# Shaping a minibinder against a TrpR-related protein

A tyrosine stands at one side of a largely helical site on the YerC/YecD family TrpR-related protein of Lysobacter niastensis. Near its ring lie a valine, two threonines and a glycine, with arginines on either flank.

The target sequence is: MKRRAQEVDAAEDPMGSLAAAFAGLRSTAQIKAFLEDLCTPAELESMTDRWRVVPLLAEGVPYREIHERTAVSVTTIGRVARTLERGAGGYAAAMARHTKRSR

The starting minibinder, 63 residues long, is: QKPLTENERYPALLTEAGRTGDMSAFREFMMEFLGDDEAGRAQLEEDMDEAKEMAREMAAEAQ

Modelled complex:
């Protein structure tokens, strides 16, 4: 029995249903295509800006250097930093996979 | 006592601003960051509005 123990119903748990759709994708290309279908260009830019900031903050890069390299506002950088410390842990999980692809 | 790094100064100054209600030190830090040209001053106004909300959240969590 594959995932028969529980299925995520979008009407009951819309965020969980969306997360399950991501979890079912198998490649960077599929995930990129899904994001491009799901989001406007502005939404993609905002999300990719935040993701670019995440590893830089984890490495200890000064806010000024992050801002200069990414053009992301300092308040957004500060918000990402707070999310790294007090958020749901999603950035940390994604960073672990990011560093392993450097082979 | 060691001087704070830039990455430590931002949250520390914002927390202090929330605690005292005085955004002056945080604003000065931001001006150093953004520069004193027209683009920097315009960005400062947007950033200060968001920063005030975050400062209130941080102060509420501390109390």

All structures and binding effects described here are computed, and none is measured in a laboratory.

The binder's first helix presents Glu6, Asn7 and Tyr10 to target Tyr63. Its second places Met30 and Phe33 against target Val74, and its third runs past target Thr75, Arg79 and Arg82. Each trial mutates the best binder so far, called the template, and is compared with it.

## Trial 1: Met54Phe

Met54Phe, in the third helix, is predicted to be advantageous. Methionine rests against target Arg79 alone, whereas phenylalanine also reaches Thr75, Gly78 and Arg82. The broad ring probably suits the space over a glycine, bordered by the aliphatic stems of arginines. Binder Asp47 gains hydrogen bonds to target Thr75, although binder Glu50 loses its salt bridge to target Arg79. Phe54 is carried forward.

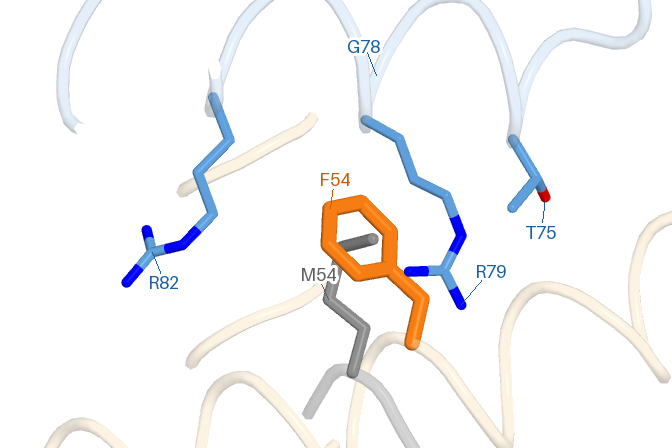
Met54Phe, with the old side chain in gray, the new one in orange, and target Thr75, Gly78, Arg79 and Arg82 in blue. Here and below, any dashes link polar atoms that lie close in one sampled model; the text goes by what most predictions agree on, which may be fewer bonds.

## Trial 2: Tyr10Phe

Tyr10Phe, in the first helix, is inferior by the score. Without its hydroxyl, the ring stays on target Tyr63 and Gly78 but trades Val74 for Thr75. Binder Glu6 loses its bonds to target Arg64, and binder Asn7 its bond to target Val61. New hydrogen bonds elsewhere apparently do not compensate, and the template stands.

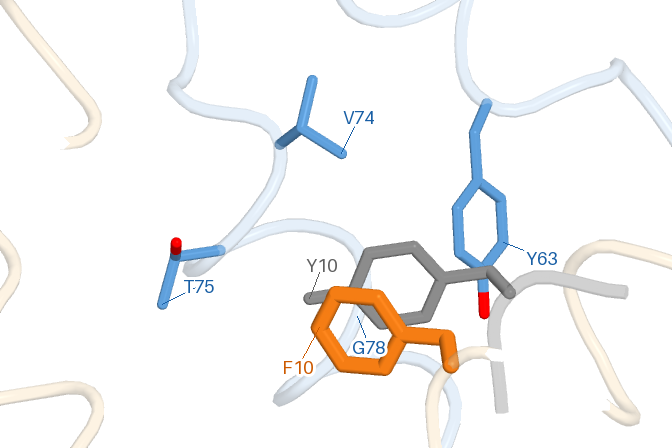
Tyr10Phe beside target Tyr63, Val74, Thr75 and Gly78.

## Trial 3: Asn7Val

Asn7Val is expected to reduce affinity sharply. In the template, this first-helix asparagine hydrogen-bonds to the backbone of target Val61 and Tyr63 and lies against Pro62 and Tyr63. The mutant cannot be placed reliably on the target, perhaps because a branched, nonpolar side chain offers nothing to polar groups there.

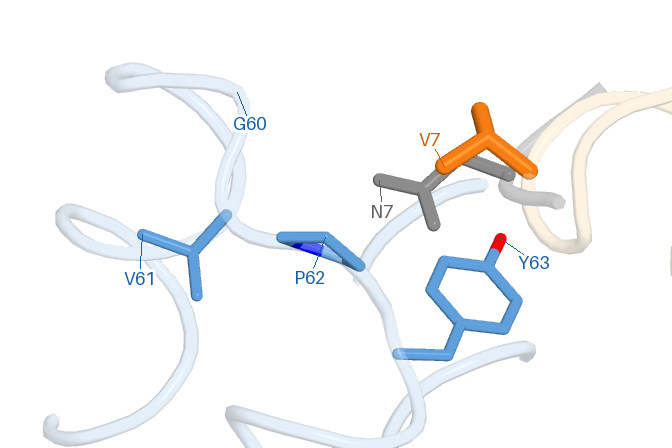
Asn7Val near target Val61, Pro62 and Tyr63.

## Trial 4: Asn7Tyr

Asn7Tyr is predicted to be deleterious. The ring contacts target Leu57 and Tyr63 but forms neither of the asparagine's hydrogen bonds, and neighbouring binder Glu6 lets go of target Arg64. The added bulk may displace this end of the helix.

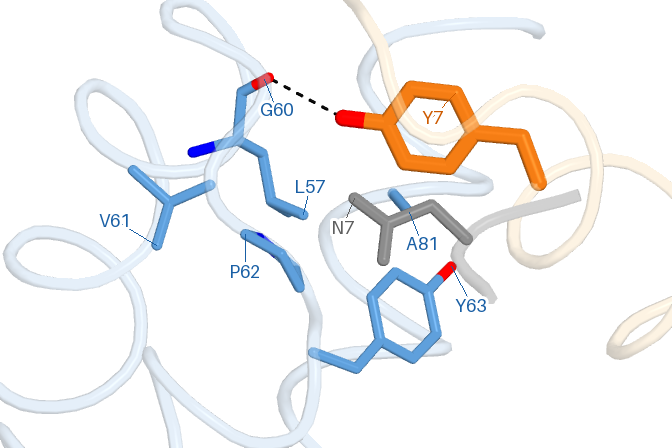
Asn7Tyr with target Leu57, Val61, Pro62 and Tyr63.

## Trial 5: Asn7Lys and Phe54His

Together, Asn7Lys and Phe54His are expected to hurt. One replaces the amide beside target Tyr63 with a long cation, and the other puts a smaller, more polar ring at the position facing target Arg79 and Arg82. No dependable complex emerges, and either mutation could be responsible.

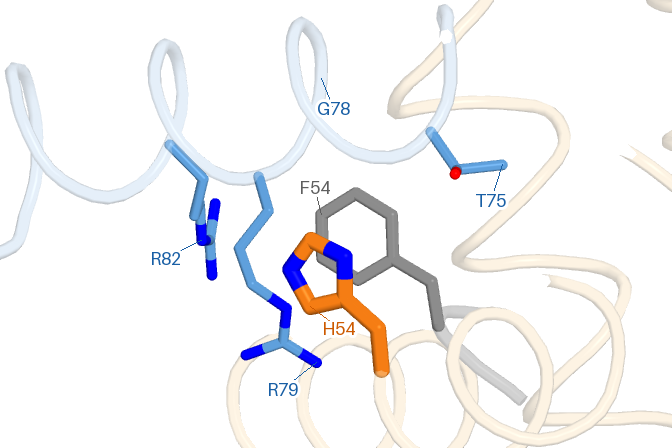
Phe54His against target Thr75, Gly78, Arg79 and Arg82.

## Trial 6: Tyr10Ile and Glu53Gln

The design with Tyr10Ile and Glu53Gln is inferior by the score. Isoleucine keeps target Tyr63 and Val74 but falls short of Gly78, and binder Asn7 slips off target Pro62. In the third helix, Glu53 only grazes target Arg79, and glutamine finds no lasting partner. Loss of the ring seems the likelier cause, though it is not isolated.

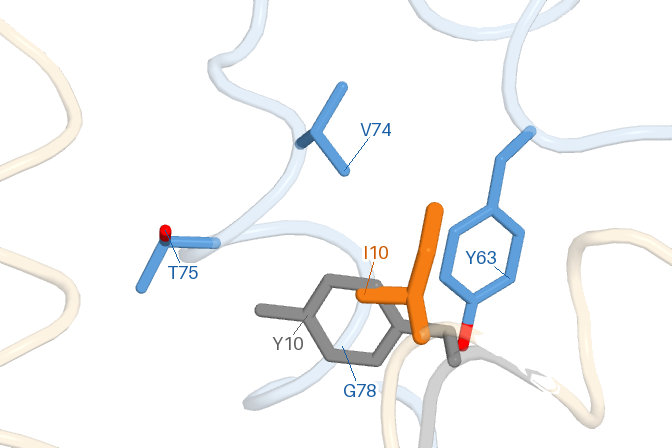
Tyr10Ile among target Tyr63, Val74, Thr75 and Gly78.

## Trial 7: Glu6Asn and Tyr10Trp

Combining Glu6Asn with Tyr10Trp is predicted to be severely damaging. Asparagine cannot preserve the glutamate's salt bridge to target Arg64, and tryptophan may be too large for the space by target Tyr63, Val74 and Gly78. These explanations are tentative, since the binder's placement is uncertain.

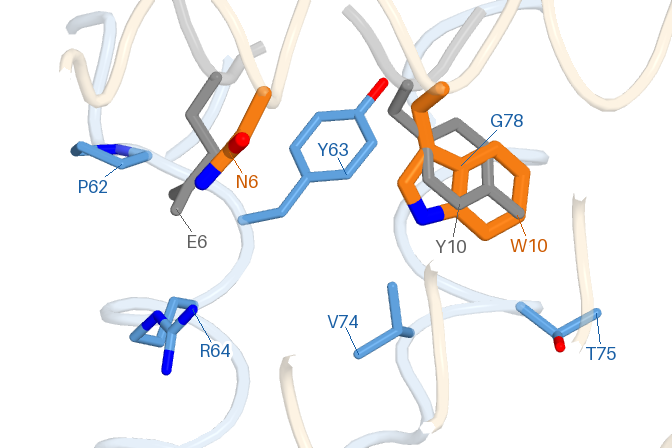
Tyr10Trp and Glu6Asn with target Tyr63, Arg64, Val74 and Gly78.

## Trial 8: Asn7His and Glu57Asn

Asn7His with Glu57Asn is expected to reduce affinity greatly. A ring replaces the amide that bonds to the target backbone, while the third helix gives up the charge that pairs with target Arg79. Both ends of the interface may suffer, but there is no trustworthy structure to show how.

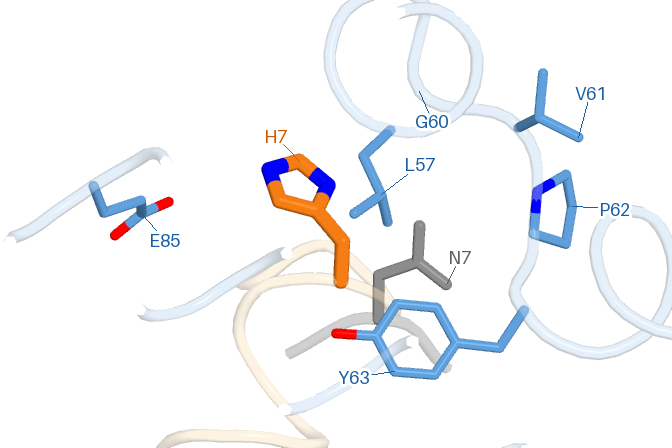
Asn7His near target Val61, Pro62, Tyr63 and Glu85.

## Trial 9: Glu50Asp and Glu57Phe

The third-helix pair Glu50Asp and Glu57Phe is predicted to be deleterious. Binder Glu50 hydrogen-bonds to target Ser73 and leans on Thr75, which the shorter aspartate may struggle to reach. Phenylalanine cannot form a salt bridge with target Arg79. The mutant's own contacts remain unresolved.

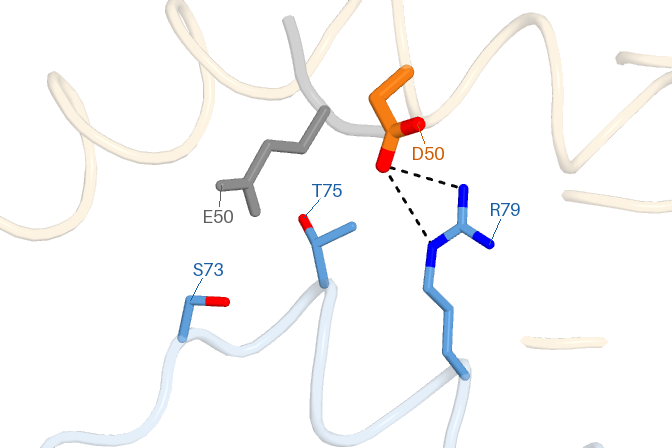
Glu50Asp beside target Ser73, Thr75 and Arg79.

## Trial 10: Asn7Ser and Phe33Gln

Asn7Ser plus Phe33Gln is far inferior by the score. In the second helix, Phe33 covers target Tyr63, Arg64 and Val74, a surface that a polar glutamine probably fits poorly. Serine also shortens the reach of binder position 7. The prediction settles on no convincing arrangement.

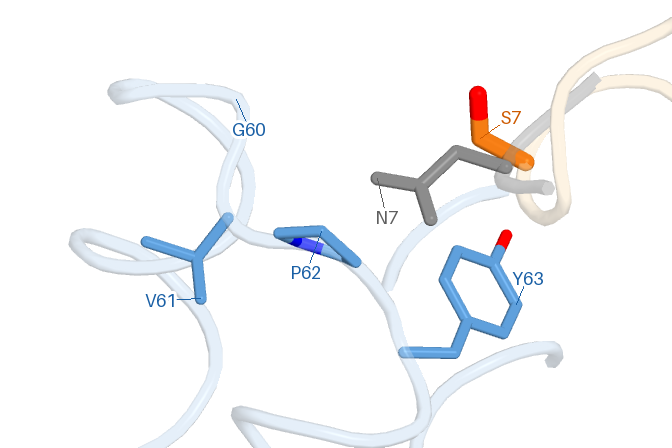
Asn7Ser alongside target Val61, Pro62 and Tyr63.

## Trial 11: Asn7Gly and Glu57Asp

Asn7Gly and Glu57Asp are jointly expected to hurt. Glycine removes the side chain facing target Pro62 and Tyr63 and may loosen the first helix. Aspartate retains a charge for target Arg79, but on a shorter arm. With no reliable model of the complex, these effects remain conjecture.

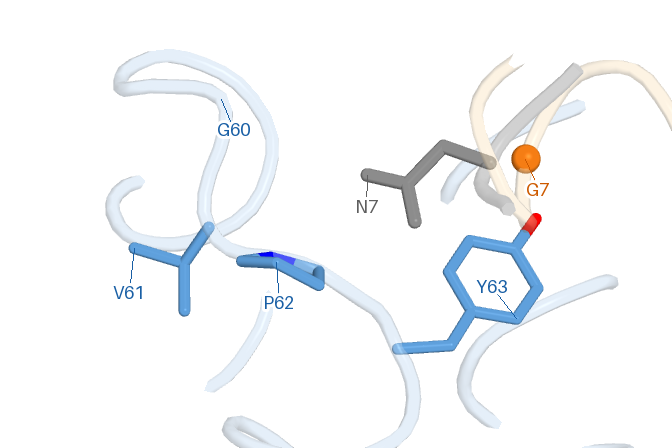
Asn7Gly next to target Val61, Pro62 and Tyr63.

## Trial 12: Asn7Gln and Leu34Phe

Asn7Gln with Leu34Phe is predicted to be beneficial. Glutamine stays against target Tyr63 without the asparagine's hydrogen bonds to the backbone, so those bonds appear dispensable here. In a binder loop, Leu34 brushes target His67, and phenylalanine brushes Val74 as well.

Elsewhere, binder Glu6 settles against target Tyr63, while binder Asp47 gains contact with target Ser73 and a hydrogen bond to the Val74 backbone. The benefit may come from this closer seating, but neither mutation can be credited alone. Both enter the template.

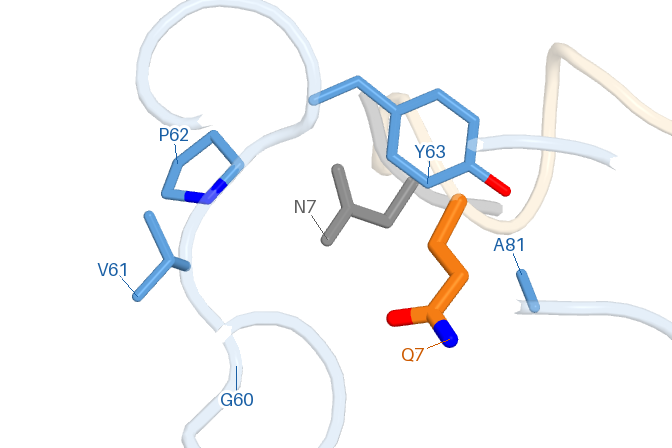
Asn7Gln with target Val61, Pro62, Tyr63 and Ala81.

## Trial 13: Phe33Glu and Ala51Leu

Phe33Glu and Ala51Leu are predicted to be highly damaging in combination. The ring's packing against target Tyr63, Arg64 and Val74 gives way to a hydrogen bond from the binder backbone to Arg64, and binder Glu6 and Glu32 lose their salt bridges to that arginine. Binder Phe34 moves onto target Tyr63 and Arg64, and the new third-helix leucine meets target Thr75 more fully than alanine does. These gains probably cannot offset a charge placed at a nonpolar patch.

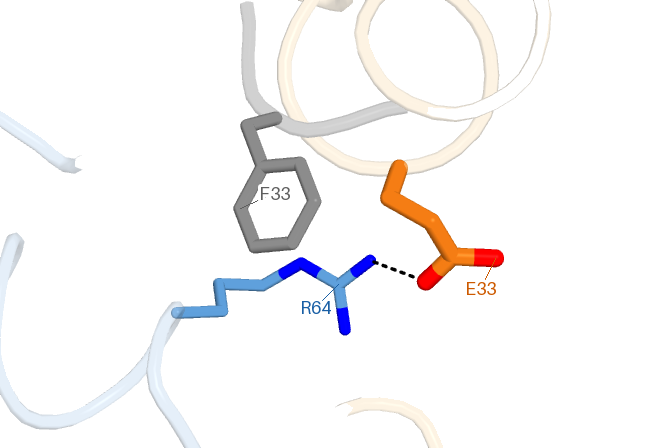
Phe33Glu near target Arg64, with the old binder laid onto the new pose.

## Trial 14: Phe54Asp and Glu61Thr

Pairing Phe54Asp with Glu61Thr is expected to reduce affinity. Aspartate forms a salt bridge with target Arg79 but abandons Thr75, Gly78 and Arg82. Threonine, further along the third helix, loses the glutamate's salt bridge to target Arg82. Although binder Glu50 also pairs with target Arg79, the new ionic contacts seem a poor exchange.

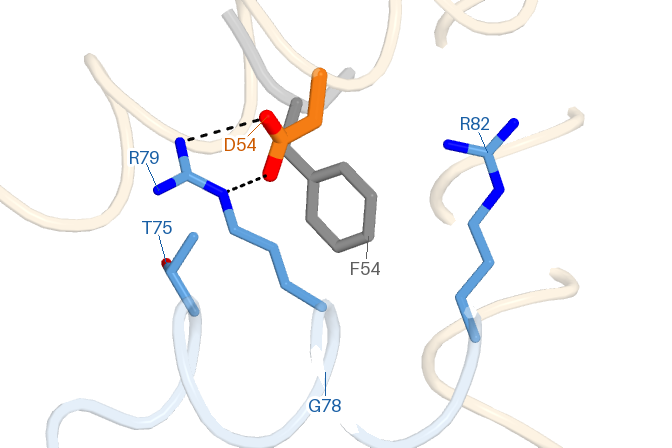
Phe54Asp facing target Thr75, Gly78, Arg79 and Arg82.

## Trial 15: Tyr10Asp and Glu53Val

By the score, Tyr10Asp with Glu53Val is far inferior. A short, charged group replaces the ring on target Tyr63, Val74 and Gly78, and the binder no longer docks convincingly. Because binder Glu53 only skims target Arg79, the missing ring is the stronger suspect, although valine may also weaken the third helix.

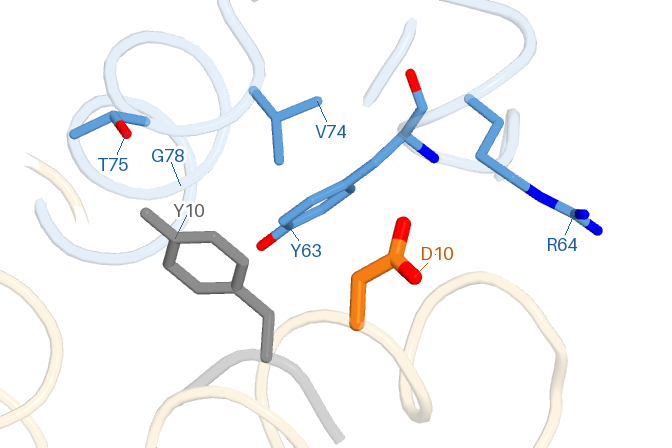
Tyr10Asp among target Tyr63, Val74, Thr75 and Gly78.

## Trial 16: Met58Trp and Glu61Tyr

Met58Trp together with Glu61Tyr is expected to hurt badly. Late in the template's third helix, methionine lies against target Arg82 and glutamate pairs with its charge. Two bulky rings remove that pairing and may crowd the arginine, though the modelled complex is too uncertain to confirm this.

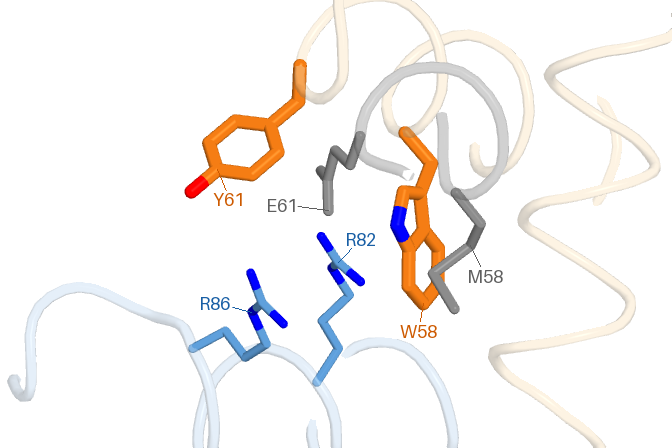
Met58Trp and Glu61Tyr beside target Arg82 and Arg86.

## Trial 17: Glu50Thr

Glu50Thr is predicted to be strongly deleterious. Threonine loses the hydrogen bond to target Ser73 and scarcely reaches Thr75. Binder Asp47 also leaves target Ser73, while binder Tyr10 gains a hydrogen bond to target Thr75. This single mutation suggests that glutamate's reach matters, consistent with the earlier pair containing Glu50Asp.

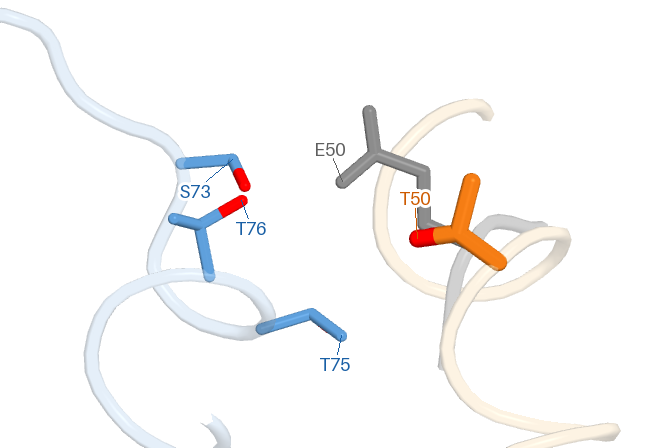
Glu50Thr with target Ser73, Thr75 and Thr76.

## Trial 18: Tyr10Phe and Pro11Asn

Tyr10Phe with Pro11Asn is expected to enhance affinity. The ring again trades target Val74 for Thr75, and binder Glu6, now along with Glu32, loses its salt bridge to target Arg64. Asparagine lightly touches target Arg82 and Glu85, where proline has no stable contact. Binder Gln7 now meets target Ala81 and hydrogen-bonds to Glu85, and binder Glu50 bonds to target Thr76.

Tyr10Phe alone is inferior in trial 2, so context appears to matter. Removing proline may let the first helix reseat, but this template also contains Gln7 and Phe34. Both new mutations are kept.

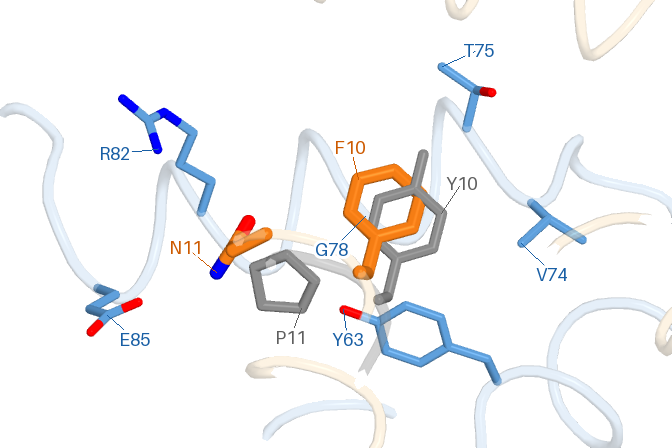
Tyr10Phe and Pro11Asn with target Tyr63, Thr75, Gly78, Arg82 and Glu85.

## What the target wants from a binder

The best design carries Asn7Gln, Tyr10Phe, Pro11Asn, Leu34Phe and Met54Phe. It is far superior to the start by the score, and its interface is predicted with moderate confidence.

Its sequence is: QKPLTEQERFNALLTEAGRTGDMSAFREFMMEFFGDDEAGRAQLEEDMDEAKEFAREMAAEAQ

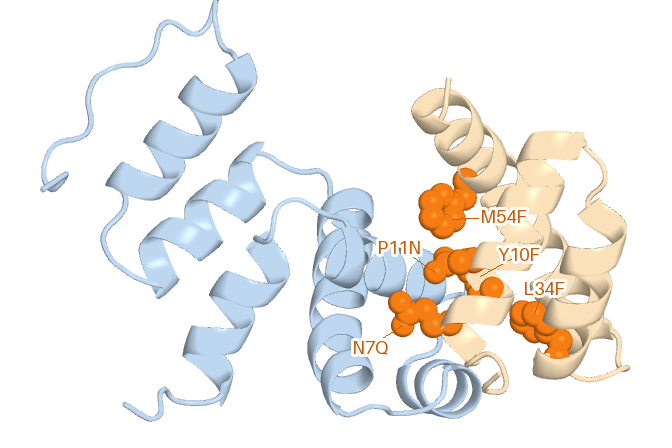
The final complex, with the target in pale blue, the binder in pale orange and the side chains that differ from the start as orange spheres.

The predictions favor an aromatic centre. Binder Phe10 covers target Tyr63, Thr75 and Gly78, while binder Phe33 covers target Tyr63, Arg64 and Val74, joined at the valine by binder Met30 and Phe34. Binder Phe54, against target Thr75, Arg79 and Arg82, is the only gain traced to a single mutation. At binder position 7, an amide is preferred, with glutamine favored in the company of Phe34. Phenylalanine overtakes tyrosine at position 10 only in the later design containing Asn11.

Along the third helix, the predictions favor keeping the acidic side chains. Binder Asp47 and Glu50 hydrogen-bond to the target stretch from Ser73 to Thr76. Binder Glu57 and Glu61 pair with target Arg79 and Arg82 respectively, and the flexible binder Met58 rests on the latter.

On the binder, the predictions argue most directly against valine or tyrosine at position 7 and threonine at 50. With less certainty, because the mutations come in pairs, they also disfavor losing the rings at 10, 33 or 54, shortening or removing the acids at 57 and 61, and placing tryptophan at 10 or 58.